Design review of an antibody Fv against a STAS domain protein

The target is a STAS domain-containing protein from Actinoplanes. Its site is a largely hydrophobic helical surface, bordered by charged side chains and an adjoining loop and strand.

Target sequence: MDQEHFTISSQPCRLNPDGIRECLILLTGEVDLAARDELRDTLLAVIDRERPDQLVVDLAEVTFLDSEAIGALLDGYLATLITRTVFQLTNANTMIRRVLQILDLQELLCPGS

Starting Fv: VH: EVQLLESGGGLVQPGGSLRLSCAASGFTSKYDGMSWVRQAPGKGLEWVSAIDFLFGRTYYADSVKGRFTISRDNSKNTLYLQMNSLRAEDTAVYYCAKTNVEYKVLDFWGQGTLVTVSS VL: DIVMTQSPDSLAVSLGERATINCKSSQSLLLSQLGKNYLAWYQQKPGQPPKLLIYWASTRASGVPDRFSGSGSGTDFTLTISSLQAEDVAVYYCQQGYSRTLTFGQGTKVEIK

Folding the sequences together gives this model.
């Protein structure tokens, strides 16, 4: 049985060996309009509550990402500018990486993803 | 169109208090914020305080920390600066300005209101 | 706080000649992940509030004439007015936005020689 929906999973924030507090959010599945508000709310809550030095959104298990979901990711990015949190997207597949590049959002991709 | 209008400046004795207001309109981003910046007569610009719109967090220059309080009334779209324990060195024109979060700049400024702290 | 030091304090330039203002910060203003220097330039004419000229070290704000240009990276920045006009008589300020507490240079007064 295949899931047609998405998951958004906040991991406990960790203090890296370099002294950097990092929070990780895992996304899976088809992340579209149905996910938009939950994704935005999750990002903003983590940013405000945890005040991390770095927020990473892991896209390894994302199979689809549309303009509404990208809008929510951008809302998160803009909020990190307020808190001076480094915002990164990692592990995007080839199709998602191309979509981000076309939208001039490649700066948010983690090197090697 | 962004419009900013300061008010509440005036003459006050050392140790006194004064509250500045800034009426704001025309903002298009919920991620922006506002700052107070002052300029003593014949001197340069000094950032005083800021507040962000999204989280409501406040920030202060060391020179005013503990004496000044920035706040915002969202229902009236009005920014305030409560200034307590005023000193002669607080004499300045006080500007309110809009913070652009992406560029980290003050892209729109009011006309300023003069605060004079003198015996 | 990040200390911003401008040079010179004042500058007299003939109409049509080049004016050059330097700004040095006590630490780097480059956010290497995004490739952005959080350095801005403002113009303030007598009796008026400051006006934004340049952001991200080298990007002109809307409506700013082409004769204004910004350059530099890290800790050393320059504002250039390629052909000084009468209306360019003002005090110019650099400003860092890298830290939560914004700071300005002390200002450079530009006059007609």
């Amino acid at each position: 049985m295949d899931q047609e929906h998405f998951t958004i999973s906040s991991q406990p924030c960790r203090l890296n060996p370099d002294g950097i507090r990092e929070c990780l959010i895992l996304l899976t599945g088809e992340v579209d309009l149905a996910a938009r508000d939950e994704l935005r709310d999750t990002l903003l809550a983590v940013i405000d509550r945890e005040r991390p030095d770095q927020l990473v959104v892991d896209l390894a298990e994302v199979t689809f990402l549309d303009s509404e979901a990208i809008g929510a990711l951008l809302d998160g990015y803009l909020a990190t500018l307020i808190t001076r949190t480094v915002f990164q997207l990692t592990n995007a597949n080839t199709m998602i990486r191309r979509v981000l590049q076309i939208l001039d959002l490649q700066e948010l991709l983690c090197p090697g993803s | 169109e962004v419009q900013l209008l300061e008010s509440g400046g005036g003459l006050v004795q050392p140790g006194g208090s004064l509250r500045l207001s800034c009426a704001a309109s025309g903002f298009t981003s919920k991620y922006d914020g506002m700052s107070w910046v002052r300029q003593a007569p014949g001197k340069g610009l000094e950032w005083v305080s800021a507040i962000d719109f999204l989280f409501g967090r406040t920030y202060y220059a060391d020179s005013v920390k503990g004496r000044f309080t920035i706040s915002r009334d969202n229902s009236k779209n009005t920014l305030y600066l409560q200034m307590n324990s005023l000193r002669a060195e607080d004499t300045a024109v006080y500007y309110c300005a809009k913070t652009n979060v992406e560029y980290k700049v003050l892209d729109f400024w009011g006309q300023g209101t003069l605060v004079t702290v003198s015996s | 706080d990040i200390v911003m030091t401008q040079s010179p304090d004042s500058l007299a330039v003939s109409l049509g000649e080049r004016a050059t203002i330097n700004c040095k910060s006590s630490q780097s203003l480059l956010l290497s992940q995004l490739g952005k220097n959080y350095l801005a330039w403002y113009q303030q004419k007598p009796g008026q509030p400051p006006k934004l000229l340049i952001y991200w070290a080298s990007t002109r704000a809307s409506g700013v004439p082409d004769r204004f240009s910004g350059s530099g990276s890290g800790t050393d920045f320059t504002l250039t007015i390629s052909s000084l006009q009468a209306e360019d008589v003002a005090v110019y300020y650099c400003q860092q936005g890298y830290s939560r507490t914004l700071t300005f240079g002390q200002g450079t007064k530009v006059e007609i020689k």

Binder residues carry the prefix H: for the heavy chain or L: for the light chain, and target residues carry none. Numbering is sequential along each chain. All structures and binding effects described here are computed, not measured.

At the start, heavy-chain loops cover A79 and I82, while the light chain reaches Y77, R84 and F87. Each mutant is made from the best design so far and compared with it.

Mutant 1. With F to N at position H:55, predicted binding appears diminished. In CDR-H2, the phenylalanine rests against I47, D48, A79, I82 and T83. The asparagine instead meets D41 and hydrogen-bonds to T42, with the Fv in a different pose. A small polar amide probably cannot hold the hydrophobic patch, and phenylalanine stays.

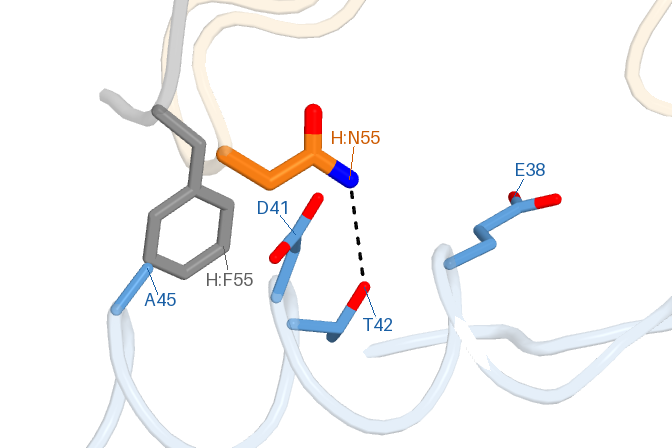
F to N at H:55 near E38, D41, T42 and A45, with the old binder laid onto the new pose, the old side chain gray, the new one orange and target residues blue. Only one of the repeated predictions is pictured each time, with dashes for its possible hydrogen bonds; a bond that most other predictions lack is treated as absent in the text.

Mutant 2. When introduced into this binder, K to N at position H:104 has little predicted effect on binding. The CDR-H3 lysine hydrogen-bonds to the L81 backbone and lies against the like-charged R84, whereas asparagine only grazes R84. Lost contact and relieved repulsion may cancel out. The mutation is not kept.

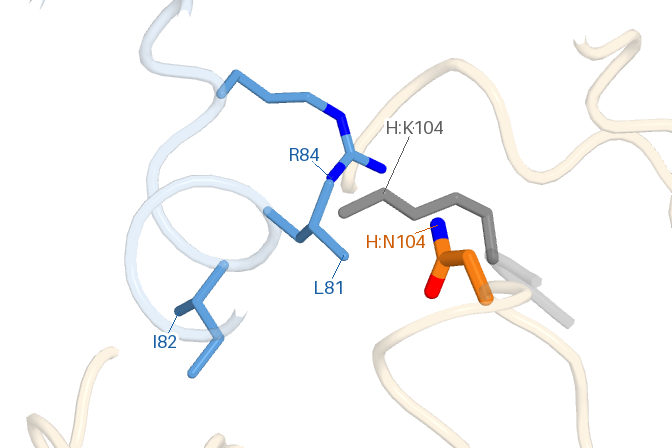
K to N at H:104, beside L81, I82 and R84.

Mutant 3. Following Q to F at position L:33, the Fv is expected to bind far less tightly. The CDR-L1 glutamine hydrogen-bonds to the F87 backbone, and with phenylalanine the Fv cannot be placed reliably. The ring cannot form that bond and may be too bulky here, so glutamine remains.

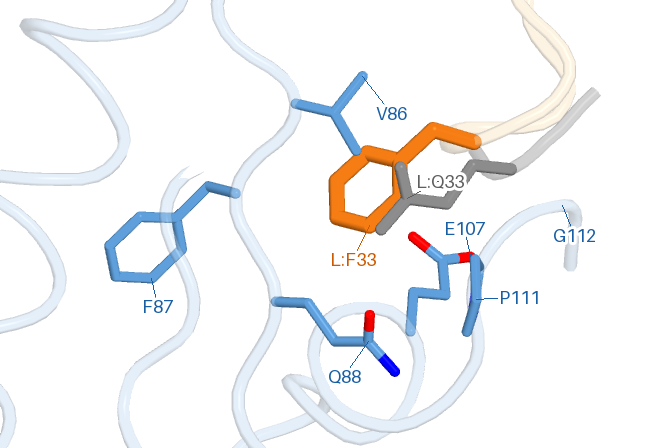
Q to F at L:33, with V86, F87, Q88 and P111.

Mutant 4. With Y to N at position L:98, modelled binding parallels the best design so far. This CDR-L3 residue bonds to R84 through its own backbone both before and after, which suggests that the ring is dispensable. Elsewhere, H:K104 stops resting against R84. The mutation is not carried forward.

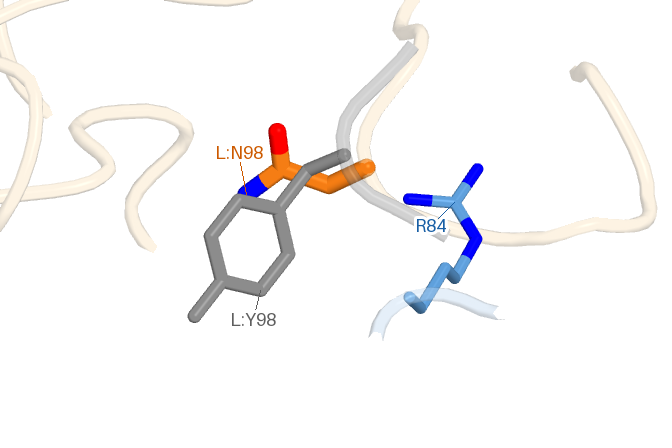
Y to N at L:98, next to R84.

Mutant 5. Put simply, D to G at position H:52 is predicted to leave the Fv sticking about as before. The CDR-H2 aspartate touches I82, while glycine makes no lasting contact and the Fv adopts a different pose. The contacts do not explain why this rearrangement costs so little. Aspartate stays.

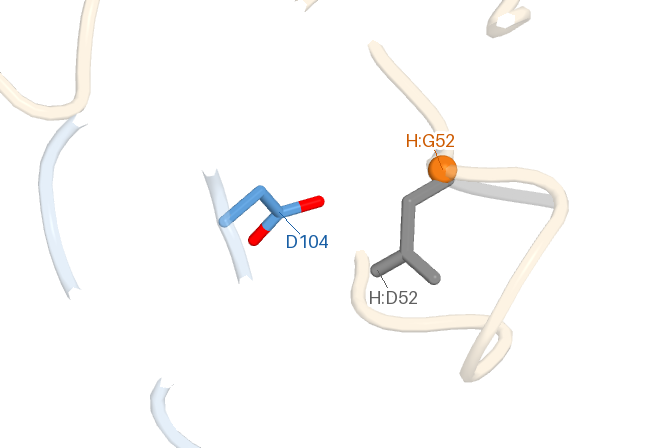
D to G at H:52, with target D104 and the old binder laid onto the new pose.

Mutant 6. In the presence of F to L at position H:55, computed binding appears greatly diminished. The phenylalanine spans the patch from I47 and D48 across to A79, I82 and T83, and no dependable pose emerges with leucine. Since asparagine also loses ground, the patch seems to need a broad, flat ring as well as hydrophobicity. The mutation is dropped.

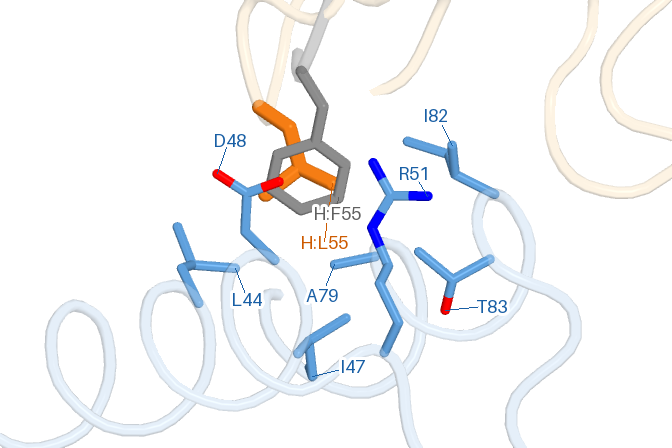
F to L at H:55, among I47, D48, A79, I82 and T83.

Mutant 7. Introducing R to P at position H:57 severely impairs predicted binding. The CDR-H2 arginine forms a salt bridge with D48, hydrogen-bonds to its backbone and leans on the like-charged R51. The proline mutant has no convincing placement. Proline offers neither the charge nor a hydrogen-bond donor and may also distort the loop, so arginine is retained.

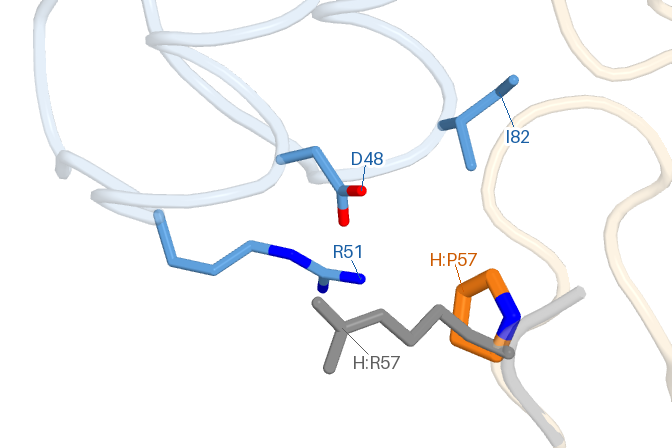
R to P at H:57 near D48, R51 and I82, with the mutant laid onto the earlier pose.

Mutant 8. Following L to V at position L:34, the Fv is expected to bind about as tightly as the best design so far. The CDR-L1 leucine touches Y77, while the shorter valine has no consistent partner. H:E102 picks up contact with L81, which may offset the loss. Leucine stays.

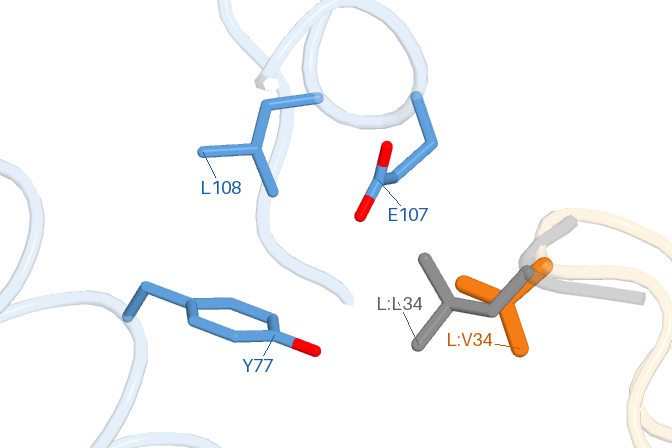
L to V at L:34, with Y77, E107 and L108.

Mutant 9. With Y to D at position L:98, predicted binding outperforms the best design so far. The backbone bond to R84 disappears, and aspartate makes no steady contact of its own. Elsewhere, H:E102 meets L78, L:Q33 settles against F87 and L:L34 reaches L108. H:Y31 leaves I82, H:R57 loses its bond to the D48 backbone, and the charge of H:K104 is no longer close to R84. Because neutral asparagine brings no gain here, the negative charge may be what helps, perhaps by tempering a positive neighbourhood. The mutation is carried forward.

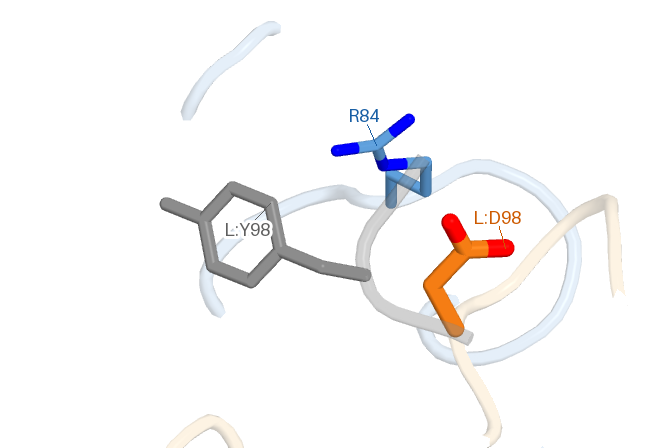
Y to D at L:98, next to R84.

Mutant 10. Put simply, F to L at position H:55, now alongside L:D98, is predicted to make the Fv stick far less tightly. The ring's contacts with I47, D48, A79, I82 and T83 again give way to an uncertain pose. The light-chain change apparently does not relax the need for phenylalanine, which stays.

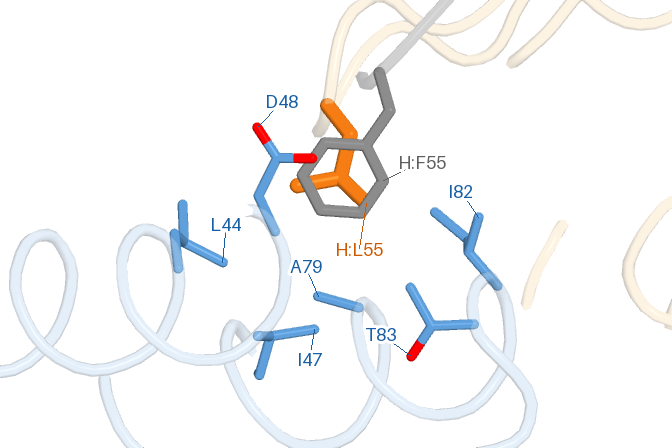
F to L at H:55, among L44, I47, D48, A79, I82 and T83.

Mutant 11. In the presence of V to Y at position H:101, modelled binding appears enhanced. The CDR-H3 valine contacts L81 and I82, while tyrosine keeps only I82. H:E102 moves from L78 to L81, H:R57 regains its bond to the D48 backbone, and the L:D98 backbone bonds to R84. H:Y31 loses A79 and H:F55 loses I82. The benefit may be indirect, with the larger side chain seating the loops so that these hydrogen bonds can form. The mutation is kept.

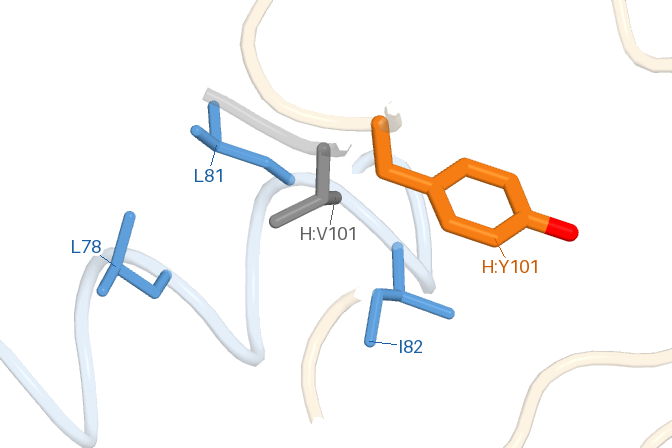
V to Y at H:101, beside L78, L81 and I82.

Mutant 12. When introduced into this binder, K to W at position H:104 improves predicted binding. Tryptophan preserves the hydrogen bond to the L81 backbone and adds contact with R84. The pose shifts: H:Y31 gains A79 but no longer packs against D75, H:F55 trades T83 for L44 and I82, and L:Q33 loses its bond to F87. An uncharged indole can donate a hydrogen bond while offering arginine a broad face, which may be why it helps where the short asparagine, in the starting design, does not. The mutation is carried forward.

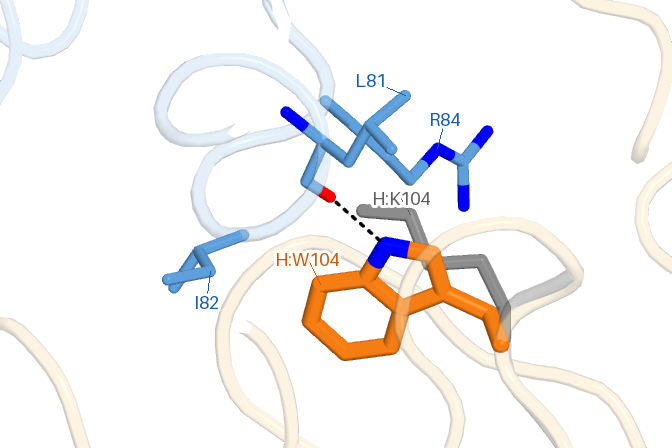
K to W at H:104 near L81, I82 and R84, with the old binder laid onto the new pose.

Mutant 13. Following F to G at position H:55, the Fv is expected to bind far less tightly. The ring now covers L44, I47, D48 and I82, and without it no credible complex is found. Glycine presumably leaves the patch bare and loosens the loop. Phenylalanine is retained.

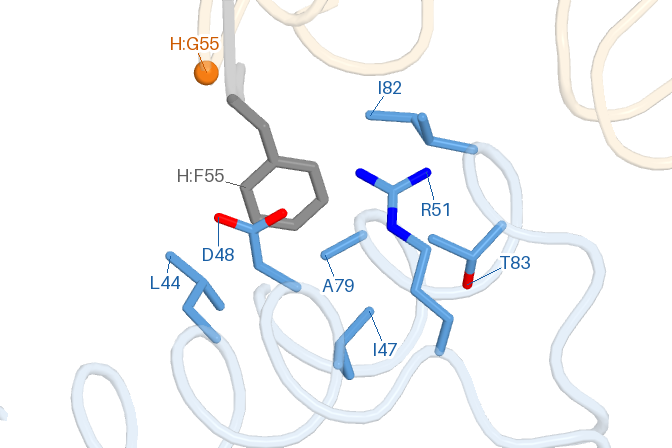
F to G at H:55 near L44, I47, D48 and I82, with the mutant laid onto the earlier pose.

Mutant 14. With E to V at position H:102, computed binding underperforms the best design so far. Both side chains touch L81 from CDR-H3, while L:L34 loses contact with P111. The local contacts do not explain the decline, though a branched valine might alter the loop's shape. Glutamate stays.

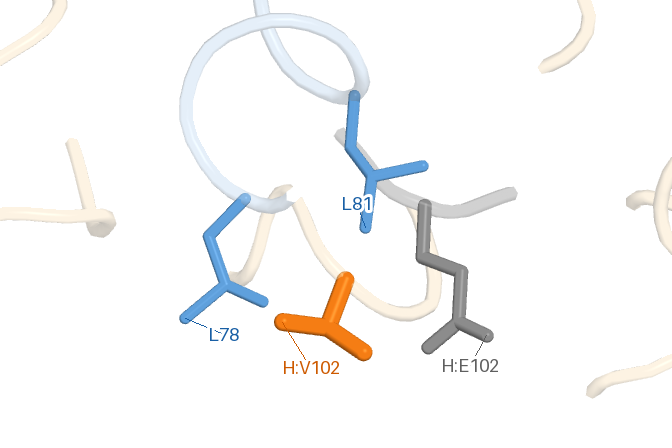
E to V at H:102, beside L78 and L81.

Mutant 15. Put simply, Y to R at position H:59 is predicted to leave the Fv sticking much as before. The CDR-H2 tyrosine hydrogen-bonds to R51, whereas arginine places a like charge near it. That this costs so little suggests a forgiving position at the rim. The mutation is not kept.

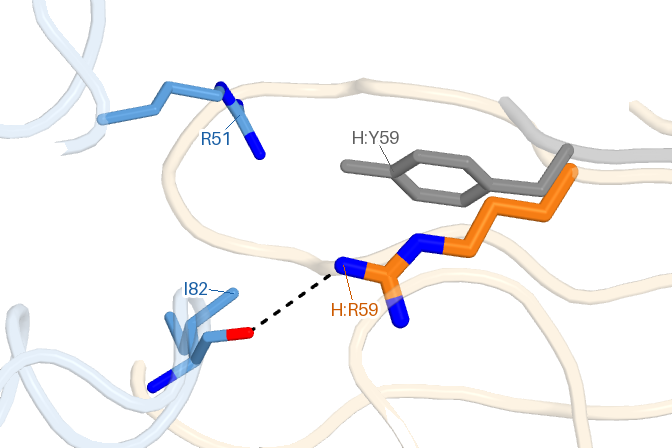
Y to R at H:59, with R51 and I82.

The best design overall combines Y to D at L:98, V to Y at H:101 and K to W at H:104. It is predicted to bind far better than the starting Fv, and its interface is modelled with confidence.

Final Fv: VH: EVQLLESGGGLVQPGGSLRLSCAASGFTSKYDGMSWVRQAPGKGLEWVSAIDFLFGRTYYADSVKGRFTISRDNSKNTLYLQMNSLRAEDTAVYYCAKTNYEYWVLDFWGQGTLVTVSS VL: DIVMTQSPDSLAVSLGERATINCKSSQSLLLSQLGKNYLAWYQQKPGQPPKLLIYWASTRASGVPDRFSGSGSGTDFTLTISSLQAEDVAVYYCQQGDSRTLTFGQGTKVEIK

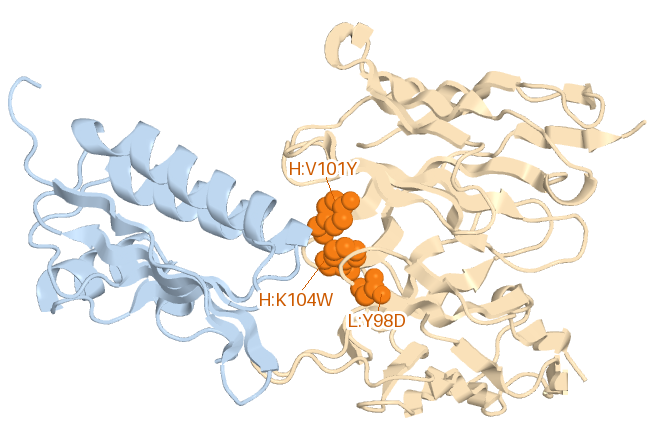
The whole final complex, with the target pale blue, the binder pale orange and the side chains that differ from the start as orange spheres.

The predictions favor a binder anchored by CDR-H2, with phenylalanine at H:55 over L44, I47 and I82, and arginine at H:57 paired with D48. In CDR-H3 they favor tyrosine at H:101 against L81 and I82, glutamate at H:102 beside L81, and tryptophan at H:104, which bonds to the L81 backbone and lies against R84. H:Y31 and H:L54 also cover the helical surface, although no mutant tests them. On the light chain, the preferences are polar: glutamine at L:33, which ends up bonded to Q54, and aspartate at L:98, whose benefit seems indirect.

The changes to avoid, by these predictions, are smaller side chains at H:55, even hydrophobic ones, along with proline at H:57, phenylalanine at L:33 and valine at H:102. H:52, H:59 and L:34 each tolerate the one replacement tried, though glycine at H:52 changes the pose.